# Side-chain changes in a minibinder against a DUF3874 protein

The target was a DUF3874 domain-containing protein from Bacteroides sp. CAG:633, or possibly one domain of it: MTPAEEVLGANFQFARPGEQGARVMSAAALYAALKQQNPSALTGYSCLAFSRLLAQLGRRVHTRYGNGYWVKEGRMQEGEGMDK

The starting design was a 93-residue minibinder: MSDNFDKAIKLIEELIKKVAKKKGDKDLLKKFNEKMAKKDVEDAFLDFIEENIDEVKEDKHITKAILELLIDVAKGDEDEELAERLKKALEKI

Predicted starting complex, target first:
């Protein structure tokens, strides 16, 4: 598990659309939030590389507010977010 | 779908490195990543094509592959507006 995966999983869970507390966050928004939380974990890890990581772990969706991922705040559970 | 997006991102990075080498612009990939802080990768890539159209036209195989993958992703997401914008870019190169 990379530092980027660790900091992502420590702060966000993937969620189903409409789940309580869930919202769509773009790759850019997630990257910015995690960089603020633990900048050393994303050292040398570009936004482009992070976008690939998200696409491998979650399901990218289109909304009227942009493309992103349904997430909610909180520690990601083992196996959570793998249901696409 | 997510596989096509991942493949497109890999190819975008490769293309940016190629164009950076052609232009002698060592910061081009950094500049692209900064643009991605403000917009989705598809929009950033469309800007990249316009800003570097001459270099893209000189060797359009990788750019064409990227656009075709992103069109498939946009269609799968039912984003017809984005799919049309990507198709227009494909026609220009």
């Amino acid at each position: 598990m990379t530092p980027a995966e660790e900091v992502l999983g420590a702060n966000f869970q993937f969620a189903r659309p409409g789940e309580q507390g869930a919202r769509v966050m773009s790759a850019a928004a997630l990257y910015a939030a995690l960089k603020q939380q633990n900048p050393s974990a994303l050292t040398g890890y570009s936004c482009l590389a992070f976008s690939r990581l998200l696409a491998q772990l979650g399901r990218r969706v289109h909304t009227r507010y942009g493309n992103g991922y349904w997430v909610k705040e909180g520690r990601m559970q083992e196996g959570e977010g793998m249901d696409k | 779908m997510s596989d096509n997006f991942d493949k497109a991102i890999k190819l975008i990075e490769e293309l940016i490195k190629k164009v950076a080498k052609k232009k002698g612009d060592k910061d081009l990939l950094k500049k692209f990543n900064e643009k991605m802080a403000k917009k989705d990768v598809e929009d950033a890539f469309l800007d990249f094509i316009e800003e570097n159209i001459d270099e893209v036209k000189e060797d359009k195989h990788i750019t064409k592959a990227i656009l075709e993958l992103l069109i498939d992703v946009a269609k799968g997401d039912e984003d017809e507006e984005l799919a049309e914008r990507l198709k227009k870019a494909l026609e220009k190169i």

The target site combined a helical stretch, bearing Cys47, Leu48, Arg52, Ala55 and Gln56, with the loop residues Arg60, His62 and Asn67. The binder's first two helices met the helical stretch, while its Glu42 and Asp79 reached the loops.

All structures and binding changes described here were computed, not observed. Each mutant was made from, and compared with, the best design so far, called the parent sequence.

## F5Y, I9R, E13S and D40G

By the model's reckoning, the F5Y/I9R/E13S/D40G mutant was a weaker binder than the parent sequence. In helix 1, Phe5 had rested on target Ala55 and Arg60, and Ile9 and Glu13 on target Leu48. No reliable pose emerged, but Arg9 may have been repelled by target Arg52.

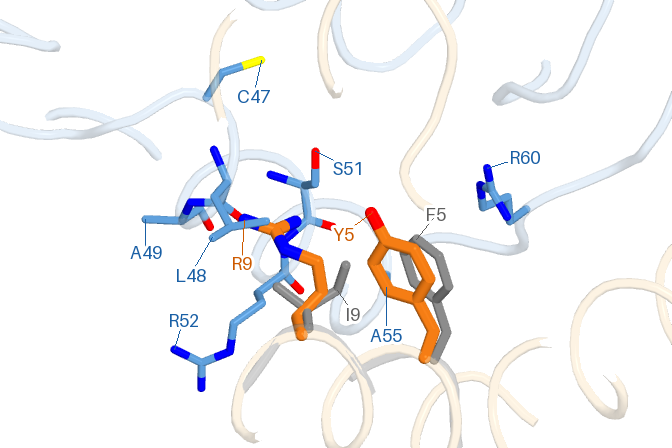
F5Y and I9R overlaid on the parent pose near target Leu48, Arg52 and Ala55, with old side chains gray, new ones orange and target residues blue. These views use one predicted model apiece and draw its polar contacts as dashes; the text counts only contacts that most of the models share.

## F5H and D79E

According to the structural model, F5H with D79E decreased binding. The binder's loop residue Asp79 had hydrogen-bonded to target His62. Lengthening it, or making position 5 more polar, could have spoiled the fit, but the mutant's placement was uncertain.

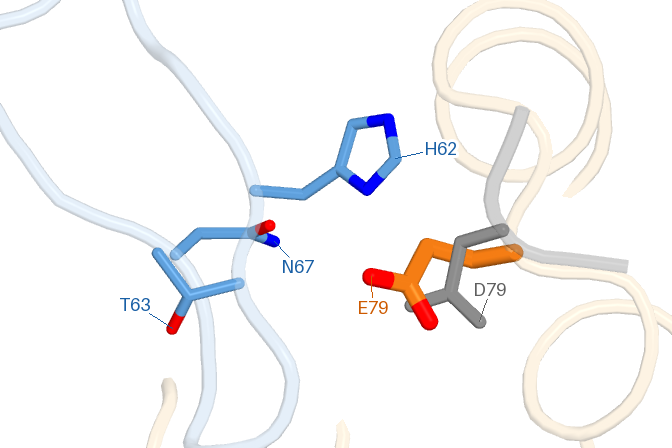
D79E near target His62, Thr63 and Asn67.

## S2P, F5Q, N33Q and M36V

With S2P, F5Q, N33Q and M36V, predicted binding deteriorated. In helix 2, Asn33 had hydrogen-bonded to the backbone of target Cys47 and Leu48, and Met36 had packed against both. These contacts probably depended on side-chain length, although no dependable pose showed their fate.

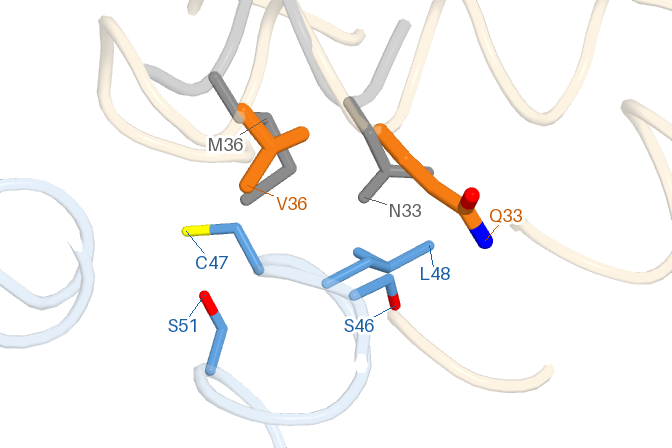
M36V and N33Q near target Cys47 and Leu48.

## F5H, D6T, N33Q and A37L

The F5H/D6T/N33Q/A37L mutant was a weaker binder in the model, with no settled pose. Threonine removed the charge behind Asp6's salt bridge to target Arg52, but its effect could not be separated from the other changes.

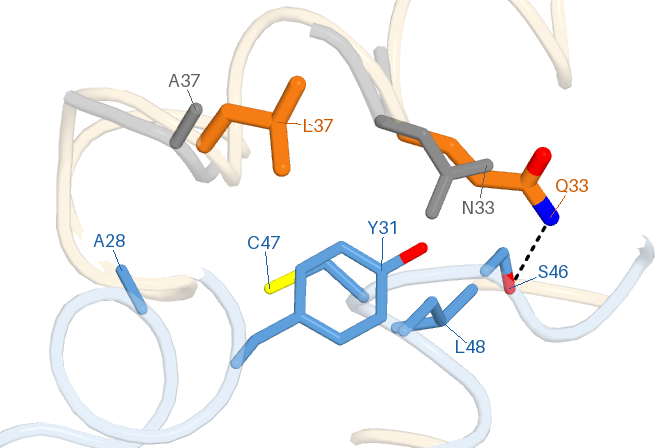
N33Q and A37L near target Ala28, Tyr31 and Cys47.

## M36K and D79Y

The model indicated that M36K with D79Y decreased binding. The new contacts were unresolved. Lysine plausibly suited the nonpolar target Cys47 and Leu48 poorly, and tyrosine may have lost Asp79's hydrogen bond to target His62.

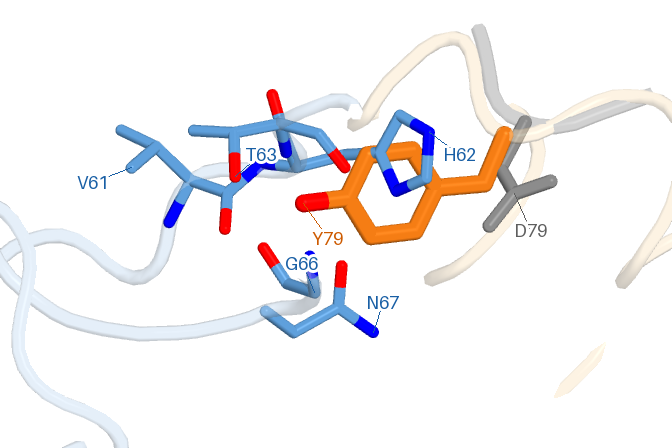
D79Y overlaid on the parent pose near target His62 and Asn67.

## I12M and D77I

With I12M and D77I, predicted binding improved greatly. In helix 5, Asp77 had only grazed target Arg60 and His62, whereas Ile77 packed against target His62 and Asn67. Binder Phe5 gained contact with target Ser51, and Asp79 gained a hydrogen bond to target Asn67 as Asp40 lost its bond to that residue's backbone.

Position 12 made no lasting target contact before or after, so nonpolar packing by Ile77 was the likelier explanation, though it was not tested alone. Both changes entered the parent sequence.

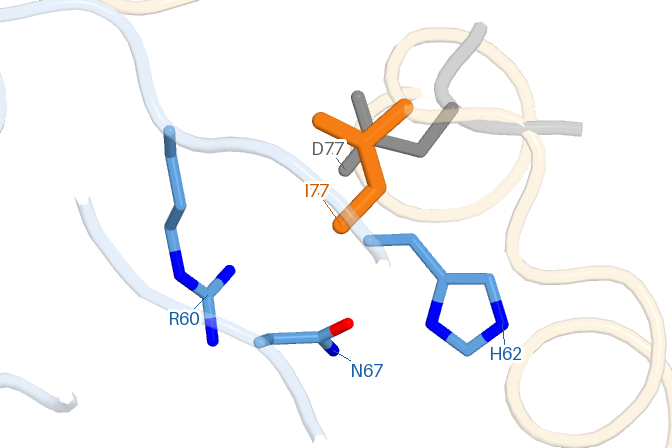
D77I near target Arg60, His62 and Asn67.

## I9E, D40Y, E42K and D79N

By the model's reckoning, the I9E/D40Y/E42K/D79N mutant was a far weaker binder. It could not be placed reliably. In helix 3, Glu42 had formed a salt bridge with target Arg60, which lysine would be expected to repel, while Glu9 put a charge where isoleucine had covered target Leu48.

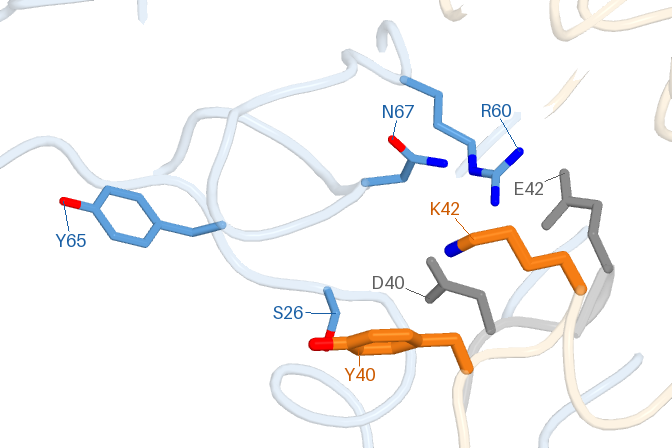
D40Y and E42K overlaid on the parent pose near target Ser26, Arg60 and Asn67.

## M1S, F5L, D6S and A37M

According to the structural model, M1S, F5L, D6S and A37M together increased binding. Leu5 kept the packing on target Ala55 and Arg60, though not Ser51. Ser6 replaced the salt bridge to target Arg52 with hydrogen bonds to Arg52 and Gln56. Ala37 had scarcely reached target Ala28, but the longer Met37 lay against target Tyr31 and Cys47. Position 1 had no steady contact.

Broader packing and new hydrogen bonds may both have helped. This mutant became the parent sequence.

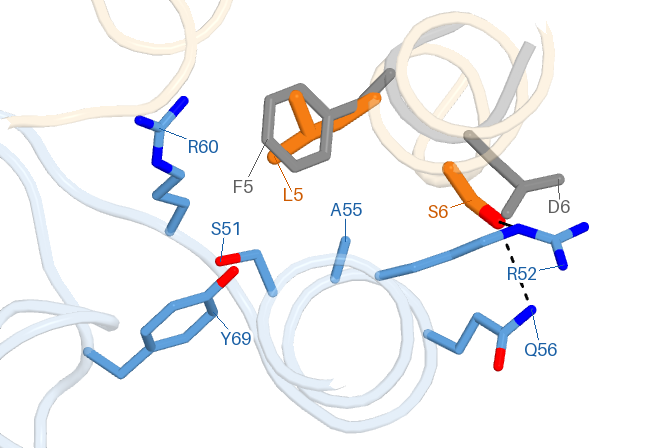
F5L and D6S near target Arg52, Ala55, Gln56 and Arg60.

## E13K and E78H

With E13K and E78H, predicted binding deteriorated sharply, leaving no trustworthy pose. Glu13 had lain against target Leu48, and loop residue Glu78 had only brushed target His62. These modest contacts did not explain so large a loss, though added positive charge may have suited the arginine-bearing site poorly.

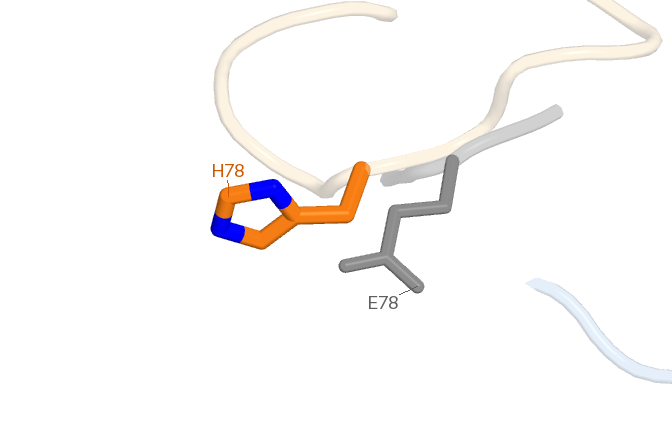
E78H, with no target residue close enough to be drawn.

## M36A and E42D

The M36A/E42D mutant was computed to be a far weaker binder. Its pose was uncertain, but both changes shortened side chains. Ala36 probably covered less of target Cys47 and Leu48, and Asp42 may have fallen short of target Arg60 despite keeping its charge.

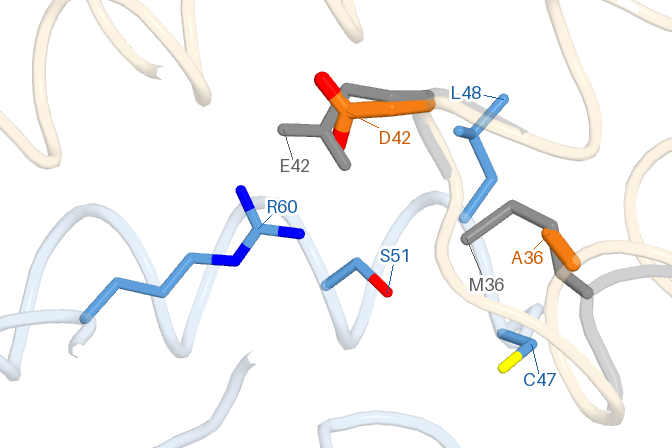
M36A and E42D overlaid on the parent pose near target Cys47, Leu48 and Arg60.

## S6Q and I9Q

In the model, S6Q with I9Q greatly decreased binding. Gln6 touched target Gln56 but lacked serine's hydrogen bonds. Gln9 still met target Leu48 and Arg52, though no longer Ser51, and binder Lys10 lost contact with target Arg52. The result suggested that polar side chains could remain in contact without replacing well-placed hydrogen bonds or hydrophobic packing.

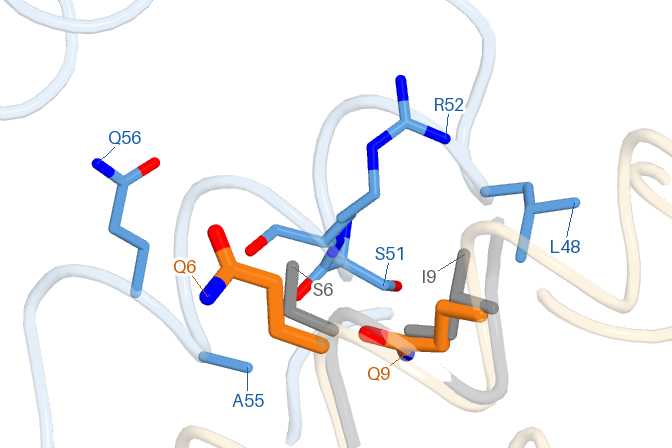
I9Q and S6Q near target Leu48, Arg52 and Gln56.

## E42N and E78K

With E42N and E78K, predicted binding fell steeply, and the complex was poorly defined. Neutral Asn42 could not preserve the salt bridge to target Arg60, and Lys78 made the binder still less negative. Either could have contributed.

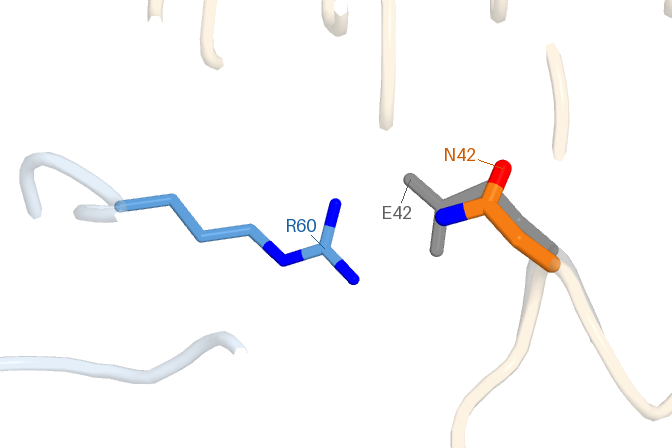
E42N overlaid on the parent pose near target Arg60.

## V41D, E42Q, I77Q and D79Q

By the model's reckoning, the V41D/E42Q/I77Q/D79Q mutant was a weaker binder. Gln42 lost the salt bridge to target Arg60, but Asp41 took it over and hydrogen-bonded to target Ser51, perhaps limiting the damage. Gln77 exchanged broad packing on the target loops for a hydrogen bond to the Arg60 backbone. Gln79 kept the bond to target His62 but not Asn67.

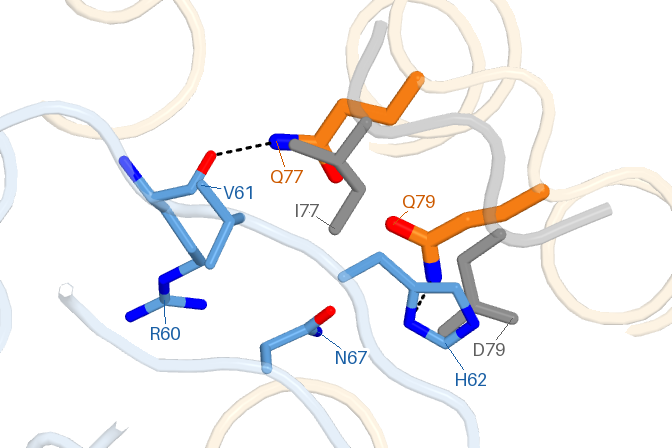
I77Q and D79Q near target Arg60, Val61, His62 and Asn67.

## E13Q and E78Q

According to the structural model, E13Q with E78Q greatly decreased binding. No reliable pose showed what became of the contacts with target Leu48 and His62. Glutamine is about the size of glutamate, so negative charge probably mattered at one or both positions, even without a salt bridge.

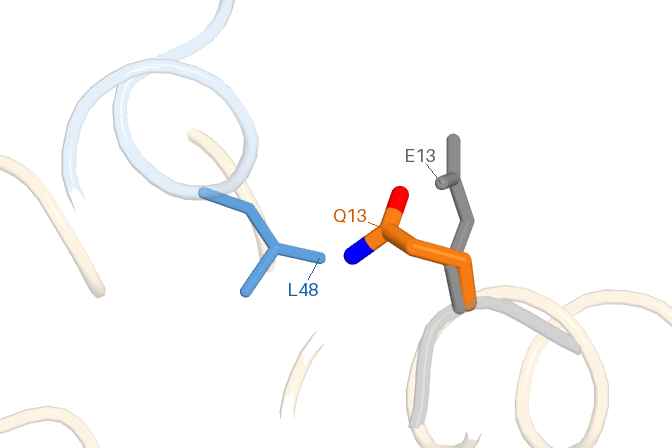
E13Q overlaid on the parent pose near target Leu48.

## K10E, E42D, I77R and L82S

With K10E, E42D, I77R and L82S, predicted binding deteriorated severely. The new contacts were unresolved, but Arg77 put a positive charge where isoleucine had packed against target Arg60, and Asp42 again shortened that arginine's salt-bridge partner.

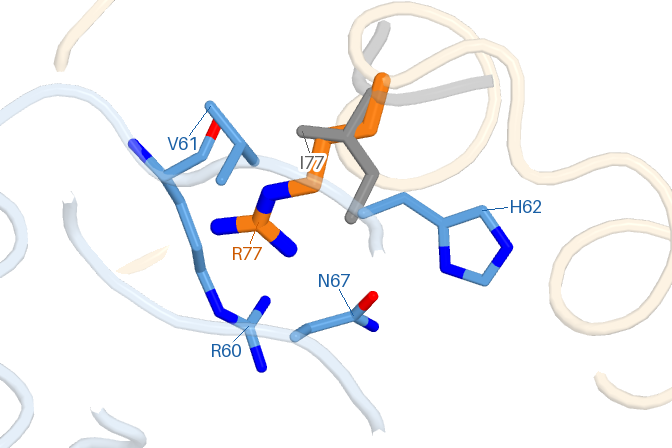
I77R overlaid on the parent pose near target Arg60, Val61, His62 and Asn67.

## L29F and K60R

The L29F/K60R mutant was a stronger binder in the model. In helix 2, Leu29 had only skimmed target Leu48, whereas the larger Phe29 packed against target Ser46 and Leu48. Binder Met37 also reached target Ala32, while Asn33 lost a hydrogen bond to target Ser46.

The binder's own position 60 made no steady target contact in either form, pointing to the aromatic ring without isolating it. Both changes were carried forward.

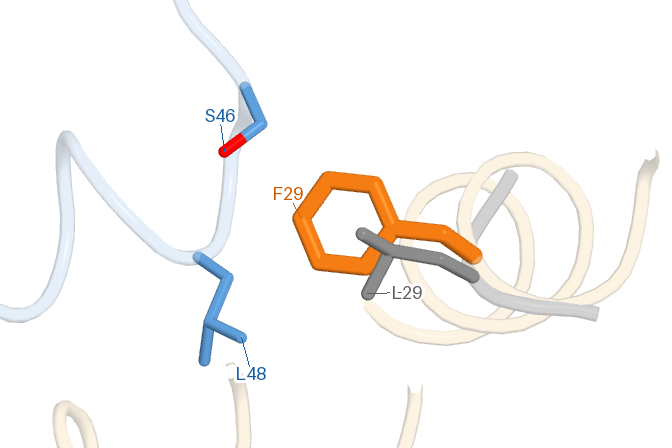
L29F near target Ser46 and Leu48.

## K10D and D79S

The model indicated that K10D with D79S decreased binding. Asp10 formed a salt bridge with target Arg52, where lysine had simply packed, but Ser6 lost its backbone hydrogen bond to that arginine. Ser79 lost the hydrogen bonds to target His62 and Asn67, and Asn67 engaged binder Asp40 instead of Ile77. The gains apparently did not repay the losses.

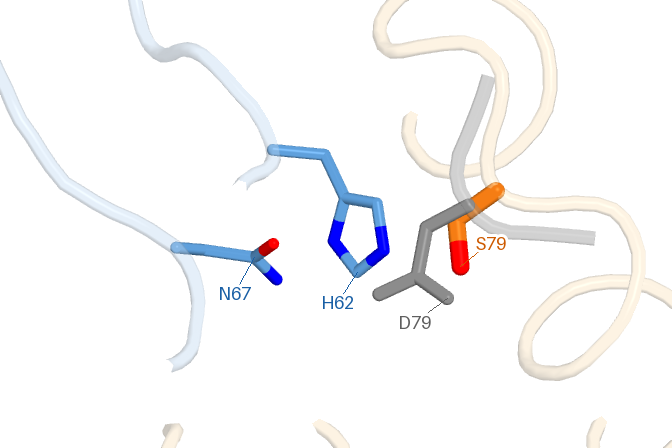
D79S near target His62 and Asn67.

## The resulting design and the target's preferences

The best design was the L29F/K60R mutant, which also retained M1S, F5L, D6S, I12M, A37M and D77I. It had a confidently modelled interface and was predicted to bind far better than the starting design.

Final sequence: SSDNLSKAIKLMEELIKKVAKKKGDKDLFKKFNEKMMKKDVEDAFLDFIEENIDEVKEDRHITKAILELLIDVAKGIEDEELAERLKKALEKI

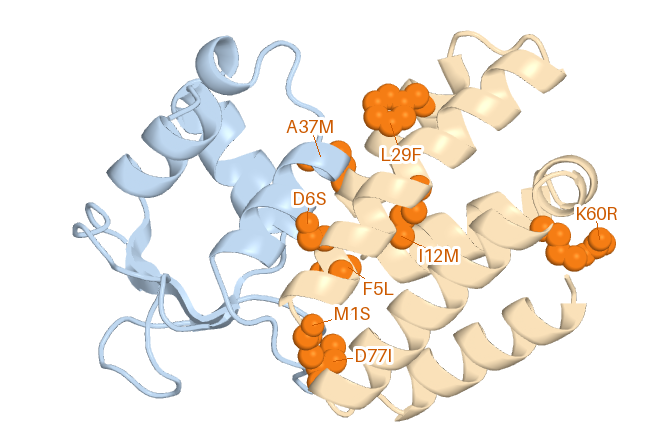
The final complex, with the target pale blue, the binder pale orange and side chains that differ from the start as orange spheres.

The predictions favored nonpolar coverage of the target's helical surface: binder Ile9, Phe29, Phe32 and Met36 around target Leu48, Leu5 against target Ala55, and Met37 reaching target Tyr31. Against the target loops, they favored a hydrophobic side chain at binder position 77.

They also favored short hydrogen-bonding side chains: Ser6 for target Arg52 and Gln56, Asn33 for the backbone of target Cys47 and Leu48, and Asp79 for target His62 and Asn67. Target Arg60 was best served by the longer, acidic Glu42.

Because changes always came in groups, single-position preferences remained inferences. With that caution, the predictions argued against polar replacements at binder positions 9 and 77, shortening or charging Met36, altering Glu42 or Asp79, and removing the negative charges at positions 13 and 78 together.